Substitutions in a minibinder against ribonuclease P protein

The starting design is a 66-residue minibinder with three helices: QEEEISDAILRVLYHFIELGSEFPYYEPDSTPEERRERRRVEREMRRLLRKYSKAELERMYARLAQ

Its target is the ribonuclease P protein component from Sphingomonadales: MTDDRHAAGLTPAAFPFAPISIARIKVRRDFLAANSGIRVPMPPFILLVKPTALGVPRAGFTVTKRIGNAVARNRAKRRLREVARLAMPGLAVPSADHIFIARPQEAELPFEELLAMTVKALEKAQKKVAAA

Co-folded model of the target and the binder:
Amino acid sequence: MTDDRHAAGLTPAAFPFAPISIARIKVRRDFLAANSGIRVPMPPFILLVKPTALGVPRAGFTVTKRIGNAVARNRAKRRLREVARLAMPGLAVPSADHIFIARPQEAELPFEELLAMTVKALEKAQKKVAAA
Amino acid sequence: QEEEISDAILRVLYHFIELGSEFPYYEPDSTPEERRERRRVEREMRRLLRKYSKAELERMYARLAQ
């Protein structure tokens, strides 16, 4: 059974806006290269930010081994993808790769708190990039 | 008398308005519980859009940027 977009109050006509899409990091080399970038540790995840020449922000998602079984790991990645989809359009570091590494504490946070930590992490990353 | 609004929600909402973007869809494999969690945040954003004008939301956001 699929859930859909007919939830109350969700009408595209009220917001004549284009869909948001954040490009995904697909290549293992680029995930590894982000380890040399800016590191922003937060209780539920670690954010890595590596400036690139691509001209667009990208996102990648992974987990530490301590997250548990495949169900727990997939849930952690889904929740991080959703908060990134909300926060990155306005707060991503331009022309940079962003890797979100879920930590075990992620599972303990309500979604709104995870979103607040994501916003805070992206703001810290912007400041660190500007300071470099 | 102003209600308290989450800073994170304002930052996200304001940027959606400025970027001209739709609210995001759900992840394809999300569970009903995960969708309820996300839907709470989405409902709050839509409530704020109905309650406040764009100018009011911009003033609220400007206070956060200080």

The binder's first helix lays Ala8, Val12 and Phe16 against a largely nonpolar target surface that includes Ile20, Leu86, Leu115 and Val119. The following loop and second helix meet the target's Phe111 and a charged stretch from Arg75 to Arg85. All structures and outcomes here are computed predictions, not laboratory measurements.

Substitutions are always in the binder. Each design is made from, and compared with, the reference, meaning the best design so far.

1. Is the design with Leu19 to Ala, Glu27 to Phe, Arg39 to Met and Arg50 to Gln better, worse or tied? Result: Predicted worse. It has no reliable placement on the target. In the reference, Leu19 touches target Pro89 and Glu27 pairs with target Arg81 and Arg85, so either loss may contribute.

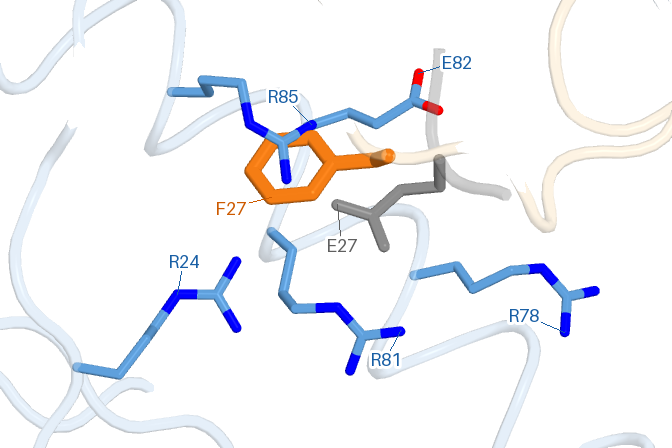
Glu27 to Phe, overlaid on the reference pose near target Arg81 and Arg85, with the old side chain gray, the new orange and target residues blue. In every panel, a dashed line is a polar contact in that particular model; some don't hold up in repeat predictions, and the text doesn't count them.

2. Is binding better after Arg46 to Trp and Arg50 to Thr? Result: No, it is predicted to be worse. Neither arginine has a lasting target contact and the new pose is uncertain, so contacts do not explain the decline.

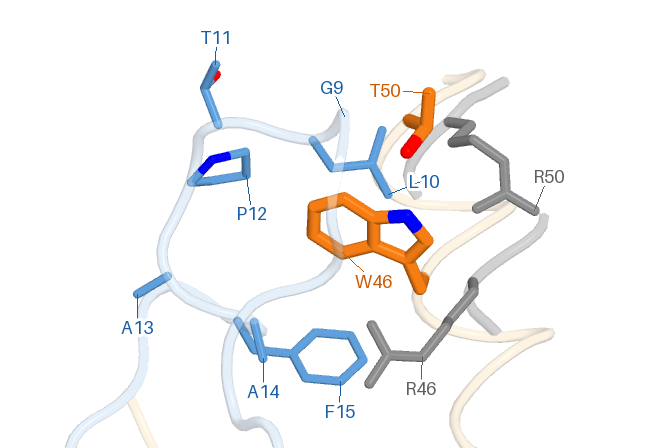
Arg46 to Trp and Arg50 to Thr, with target Gly9 through Phe15.

3. Do Ile9 to Leu, Glu27 to Ser and Ala65 to Met weaken or strengthen the grip? Result: They greatly weaken the predicted grip. Of the original residues, only Glu27 engages the target substantially, but no dependable pose emerges to show which substitution is responsible.

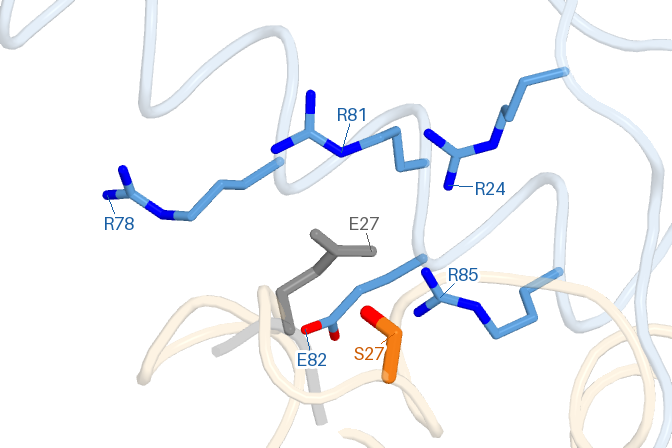
Glu27 to Ser, overlaid on the reference pose near target Arg81, Glu82 and Arg85.

4. How does the design with Phe16 to His, Glu34 to Arg and Glu42 to Asp rank? Result: Far worse in the prediction, with its placement unresolved. Histidine may suit target Ile20 and Leu86 less well than nonpolar Phe16, and Arg34 would bring positive charge to target Arg75 and Arg78, the former partners of Glu34.

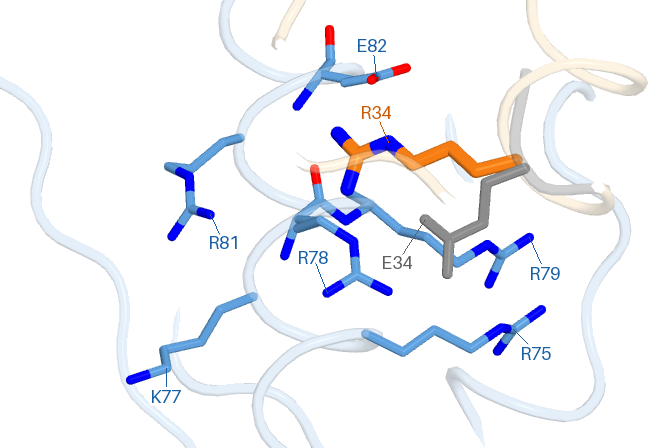
Glu34 to Arg, overlaid on the reference pose near target Arg75 and Arg78.

5. Does binding improve with Phe16 to Pro and Arg38 to Gln? Result: No, computed binding is far worse. The pose is unclear, but proline probably disturbs the first helix while removing an aromatic contact, and glutamine cannot keep Arg38's salt bridge to target Glu82.

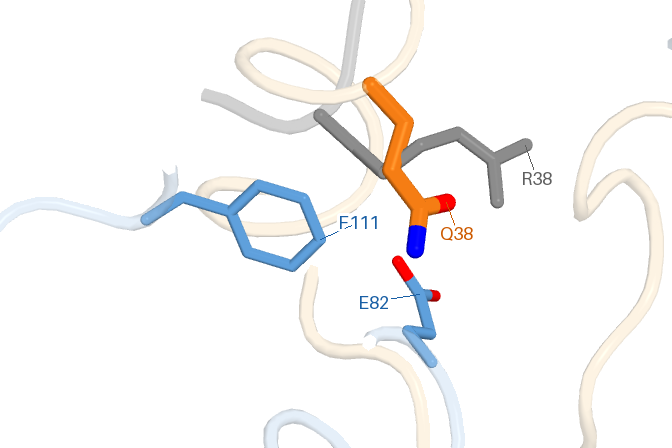
Arg38 to Gln, overlaid on the reference pose near target Glu82 and Phe111.

6. Is the hold weaker or stronger with Arg11 to Glu, Glu22 to Arg, Glu27 to Phe and Glu42 to Ala? Result: Much weaker, as modelled, with no settled pose. Reversing Arg11's charge could turn attraction to target Glu123 into repulsion, and Phe27 cannot form Glu27's salt bridges.

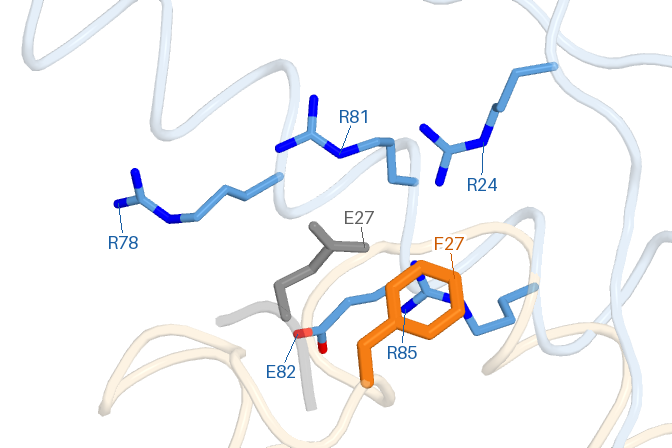
Glu27 to Phe, overlaid on the reference pose near target Arg78, Arg81 and Arg85.

7. Do Gly20 to Ile, Glu22 to Leu and Glu37 to Ala make a better, worse or equal design? Result: A far worse one, by prediction. Its placement is uncertain. Alanine cannot replace Glu37's salt bridge to target Arg79, and branched isoleucine may restrict a loop shape that glycine allows.

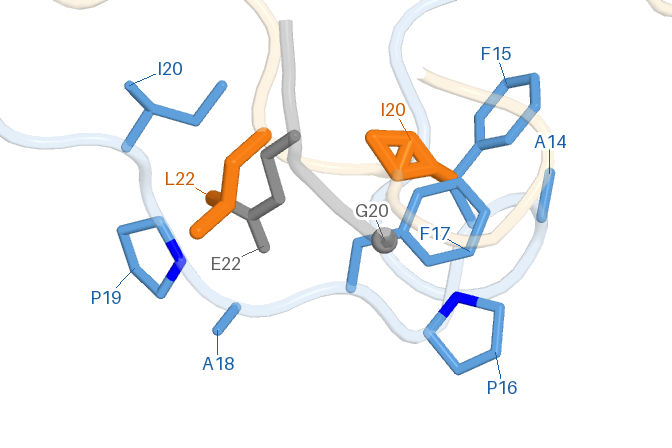
Glu22 to Leu and Gly20 to Ile, overlaid on the reference pose near target Phe17 through Ile20.

8. Is binding better after Gly20 to Met and Asp29 to Tyr? Result: No, it is expected to be far worse. Gly20 has no regular partner, Asp29 only grazes target Arg78, and the new pose is unreliable, so contacts explain little. Losing glycine's flexibility may again matter.

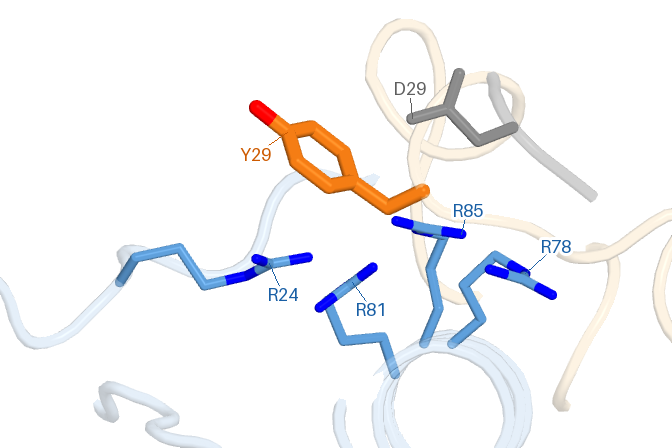
Asp29 to Tyr, overlaid on the reference pose near target Arg78 and Arg81.

9. Do Ile9 to Val and Pro24 to Lys loosen or tighten the grip? Result: They loosen the modelled grip sharply, leaving the pose in doubt. Pro24 rests against target Arg85 and Leu86 in the reference. Lysine would make the loop less rigid and put positive charge near that arginine.

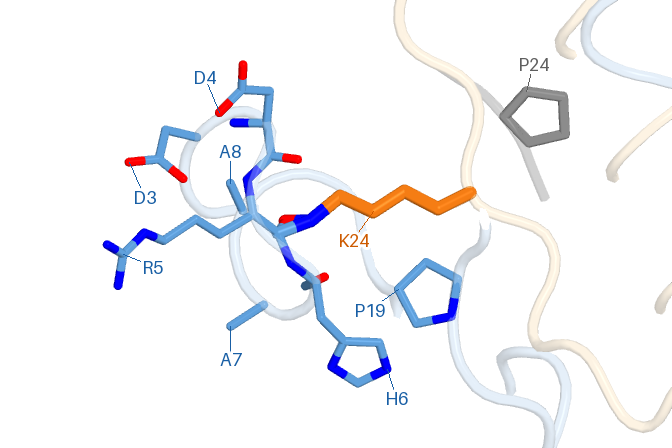
Pro24 to Lys, with target Asp3 through Ala8 and Pro19.

10. Is the design with Arg35 to Lys and Val41 to Phe better, worse or tied? Result: Computed to be worse. Arg35 makes no lasting contact, whereas Val41 sits against target Phe111 and Glu112. A phenyl ring may crowd that spot, though no trustworthy pose confirms it.

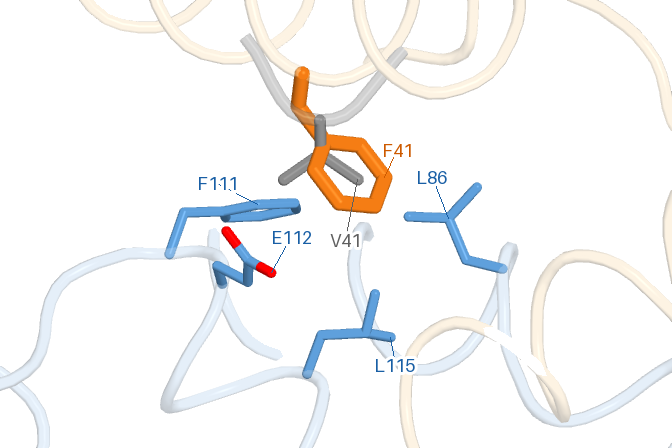
Val41 to Phe, overlaid on the reference pose near target Phe111, Glu112 and Leu115.

11. Does binding improve with Arg11 to Val, Glu27 to Gln, Glu42 to Ala and Arg46 to Ser? Result: No, the prediction is far worse, and the placement unclear. Neutral side chains at 11 and 27 give up salt bridges to target Glu123, Arg81 and Arg85, a plausible combined cost.

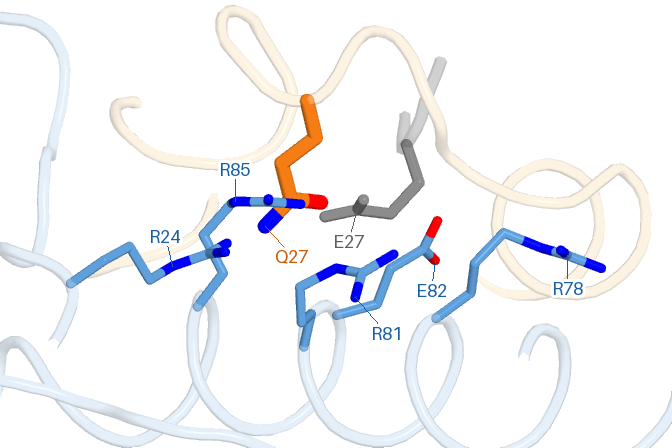
Glu27 to Gln, overlaid on the reference pose near target Arg81, Glu82 and Arg85.

12. Do Arg11 to Lys, His15 to Asn, Ser21 to Leu and Glu27 to Ser weaken or strengthen the grip? Result: They greatly strengthen the predicted grip, and this design becomes the reference. Lys11 keeps the salt bridge to target Glu123. Where His15 lay against target Gly90 and Leu91, Asn15 touches Gly90 and hydrogen-bonds to the backbone of target Pro89. Leu21 retains serine's contact with target Ile20 and extends its nonpolar surface to Pro89. Ser27 gives up Glu27's salt bridges but hydrogen-bonds to target Glu82, perhaps easing repulsion between acids. As the pose shifts, binder Asp29 pairs with target Arg81 and binder Glu34 leaves target Arg75. Ser27 also appears in design 3, so it does not ensure a gain by itself.

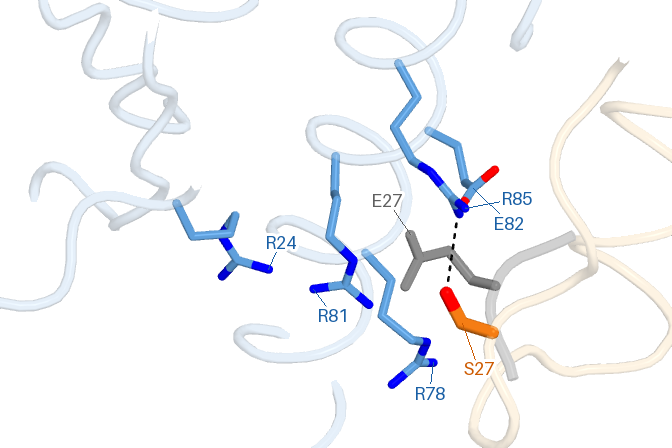
Glu27 to Ser, with target Arg81, Glu82 and Arg85.

13. How does the design with Tyr26 to Pro and Arg40 to Lys rank? Result: Predicted better, and both substitutions carry forward. Neither old residue has a steady partner; Pro26 just brushes target Glu82 and Arg85, as Lys40 does target Glu112. The benefit may be indirect, perhaps from a stiffer loop. Binder Glu4 gains a salt bridge to target Lys120 and binder Ile5 settles against target Glu112 and Glu113, although binder Leu21 leaves target Ile20.

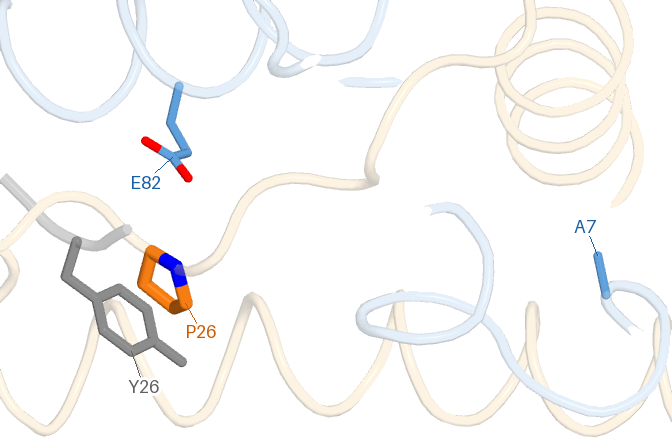
Tyr26 to Pro, with target Ala7 and Glu82.

14. Is binding better after Ala8 to Arg, Leu19 to Val and Leu21 to Ser? Result: No, modelled binding is far worse, without a dependable pose. Arginine may fit poorly where Ala8 meets target Ala116 and Val119, and shortening both leucines probably reduces packing around target Pro89.

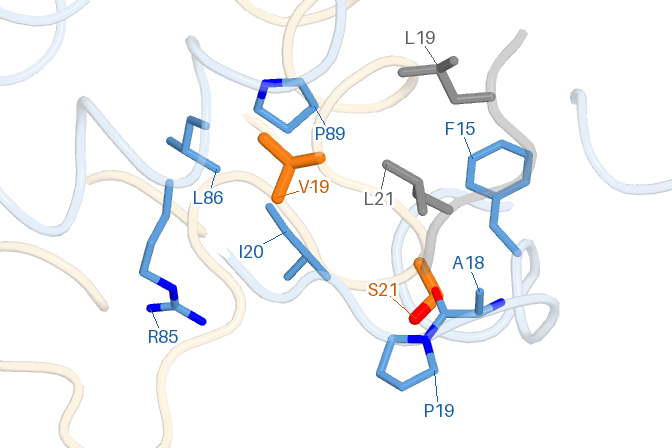
Leu21 to Ser and Leu19 to Val, overlaid on the reference pose near target Ile20 and Pro89.

15. Is the hold weaker or stronger with Arg38 to Ala and Ala65 to Met? Result: Weaker, by prediction. Ala38 still touches target Phe111 but loses arginine's contact with target Leu86 and salt bridge to target Glu82. The binder shifts, and its Glu4 and Ile5 contacts disappear. Position 65 has no steady partner either way, making 38 the likelier cause.

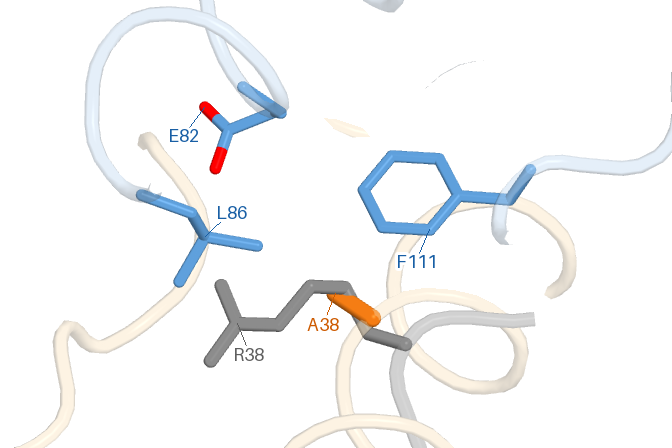
Arg38 to Ala, with target Glu82, Leu86 and Phe111.

16. Do Pro24 to Asp, Pro26 to Val and Thr31 to Ala make a better, worse or equal design? Result: A far worse one, as computed. Asp24 loses proline's packing against target Ile20, Arg85 and Leu86, and Val26 finds no lasting partner. Ala31 lies against target Arg78 in the altered pose, but the binder's Glu4 and Ile5 contacts go. Removing both prolines may leave the loop too flexible.

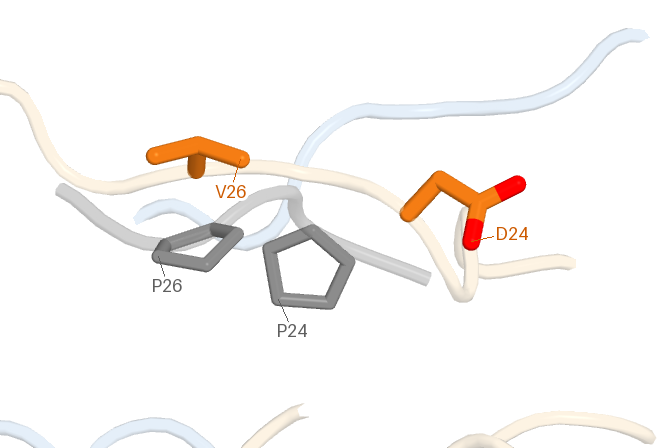
Pro24 to Asp and Pro26 to Val, with the old binder overlaid on the new pose and no target residue near enough to draw.

17. Does binding improve with Ile17 to Gln, Asp29 to Val, Lys40 to Arg and Arg46 to Gln? Result: No, it is predicted to be far worse. Val29 touches target Glu82 but forfeits Asp29's salt bridge to target Arg81; the other substituted positions have little target contact. The binder moves, and its Gly20 and Glu22 lose backbone hydrogen bonds to target Ala18, suggesting a less securely attached loop.

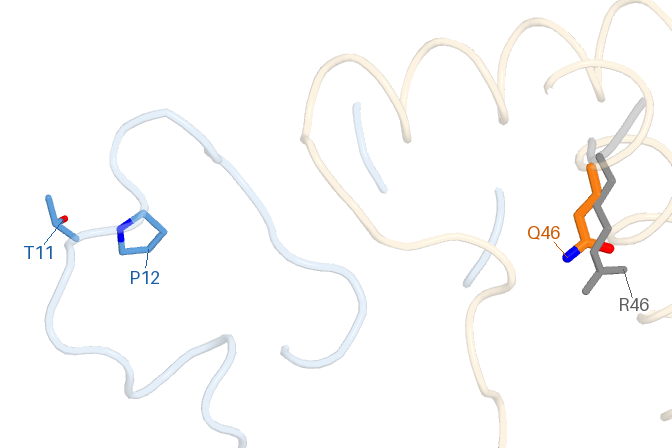
Arg46 to Gln, with target Thr11 and Pro12.

18. Do Ala8 to Leu, Glu22 to Gln and Glu37 to Asp loosen or tighten the grip? Result: They loosen the computed grip. Gln22 preserves the backbone bond to target Ala18. Shorter Asp37 trades a hydrogen bond to target Phe111's backbone for a salt bridge to target Arg79. Leu8 reaches target Leu115, but binder Val12 loses that contact and binder Glu4 parts from target Lys120, so added bulk may displace the first helix.

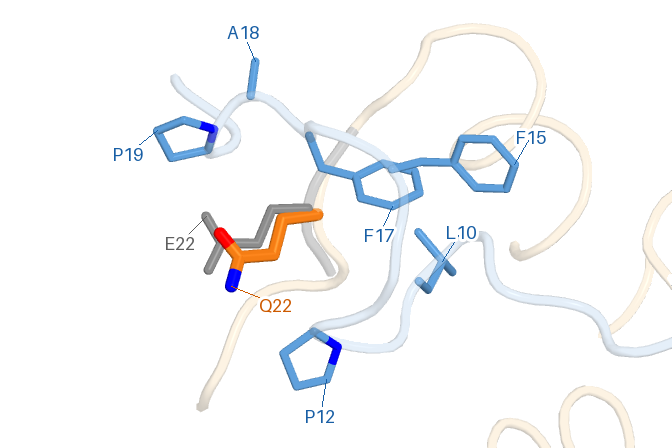
Glu22 to Gln, with target Phe17, Ala18 and Pro19.

19. Is the design with Ser30 to Leu, Val41 to Ala and Glu44 to Arg better, worse or tied? Result: Predicted better, and it becomes the reference. Positions 30 and 44, previously without steady partners, join the interface: Leu30 lies against target Arg78 and Glu82, and Arg44 forms a salt bridge with target Glu112. Ala41 keeps valine's contact with target Phe111 but not with Glu112 or Leu115. The additions may outweigh that loss, though no substitution is tested alone.

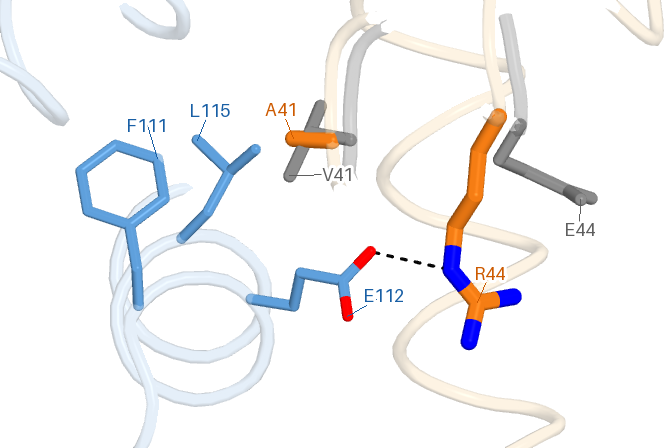
Val41 to Ala and Glu44 to Arg, with target Phe111, Glu112 and Leu115.

Design 19 is the best overall and is predicted to bind far better than the start. It combines the substitutions of designs 12, 13 and 19: QEEEISDAILKVLYNFIELGLEFPYPSPDLTPEERRERRKAERRMRRLLRKYSKAELERMYARLAQ

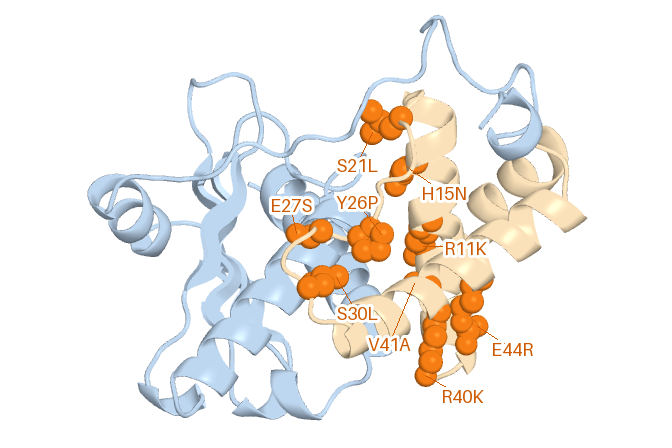
The final complex, with the target pale blue, the binder pale orange and side chains that differ from the start as orange spheres.

The predictions favor a nonpolar center on the binder: small Ala8 against target Ala116 and Val119, Val12, Phe16, Phe23 and Pro24 around target Leu86, and leucines at 19 and 21 against target Pro89. Complementary charges surround it. Binder acids at 4, 29 and 34 meet target Lys120, Arg81 and Arg78, while basic residues at 11, 38 and 44 meet target Glu123, Glu82 and Glu112.

The favored loop has Gly20, prolines at 24 and 26, small polar Ser27 and nonpolar Leu30, with backbone hydrogen bonds to target Ala18, Glu82 and Arg85. Because substitutions come in groups, individual preferences remain inferences. With that caution, the predictions argue against added bulk at binder positions 8, 20 and 41, replacing Phe16 or Pro24, and removing or reversing the charges at 11, 29, 34 and 38.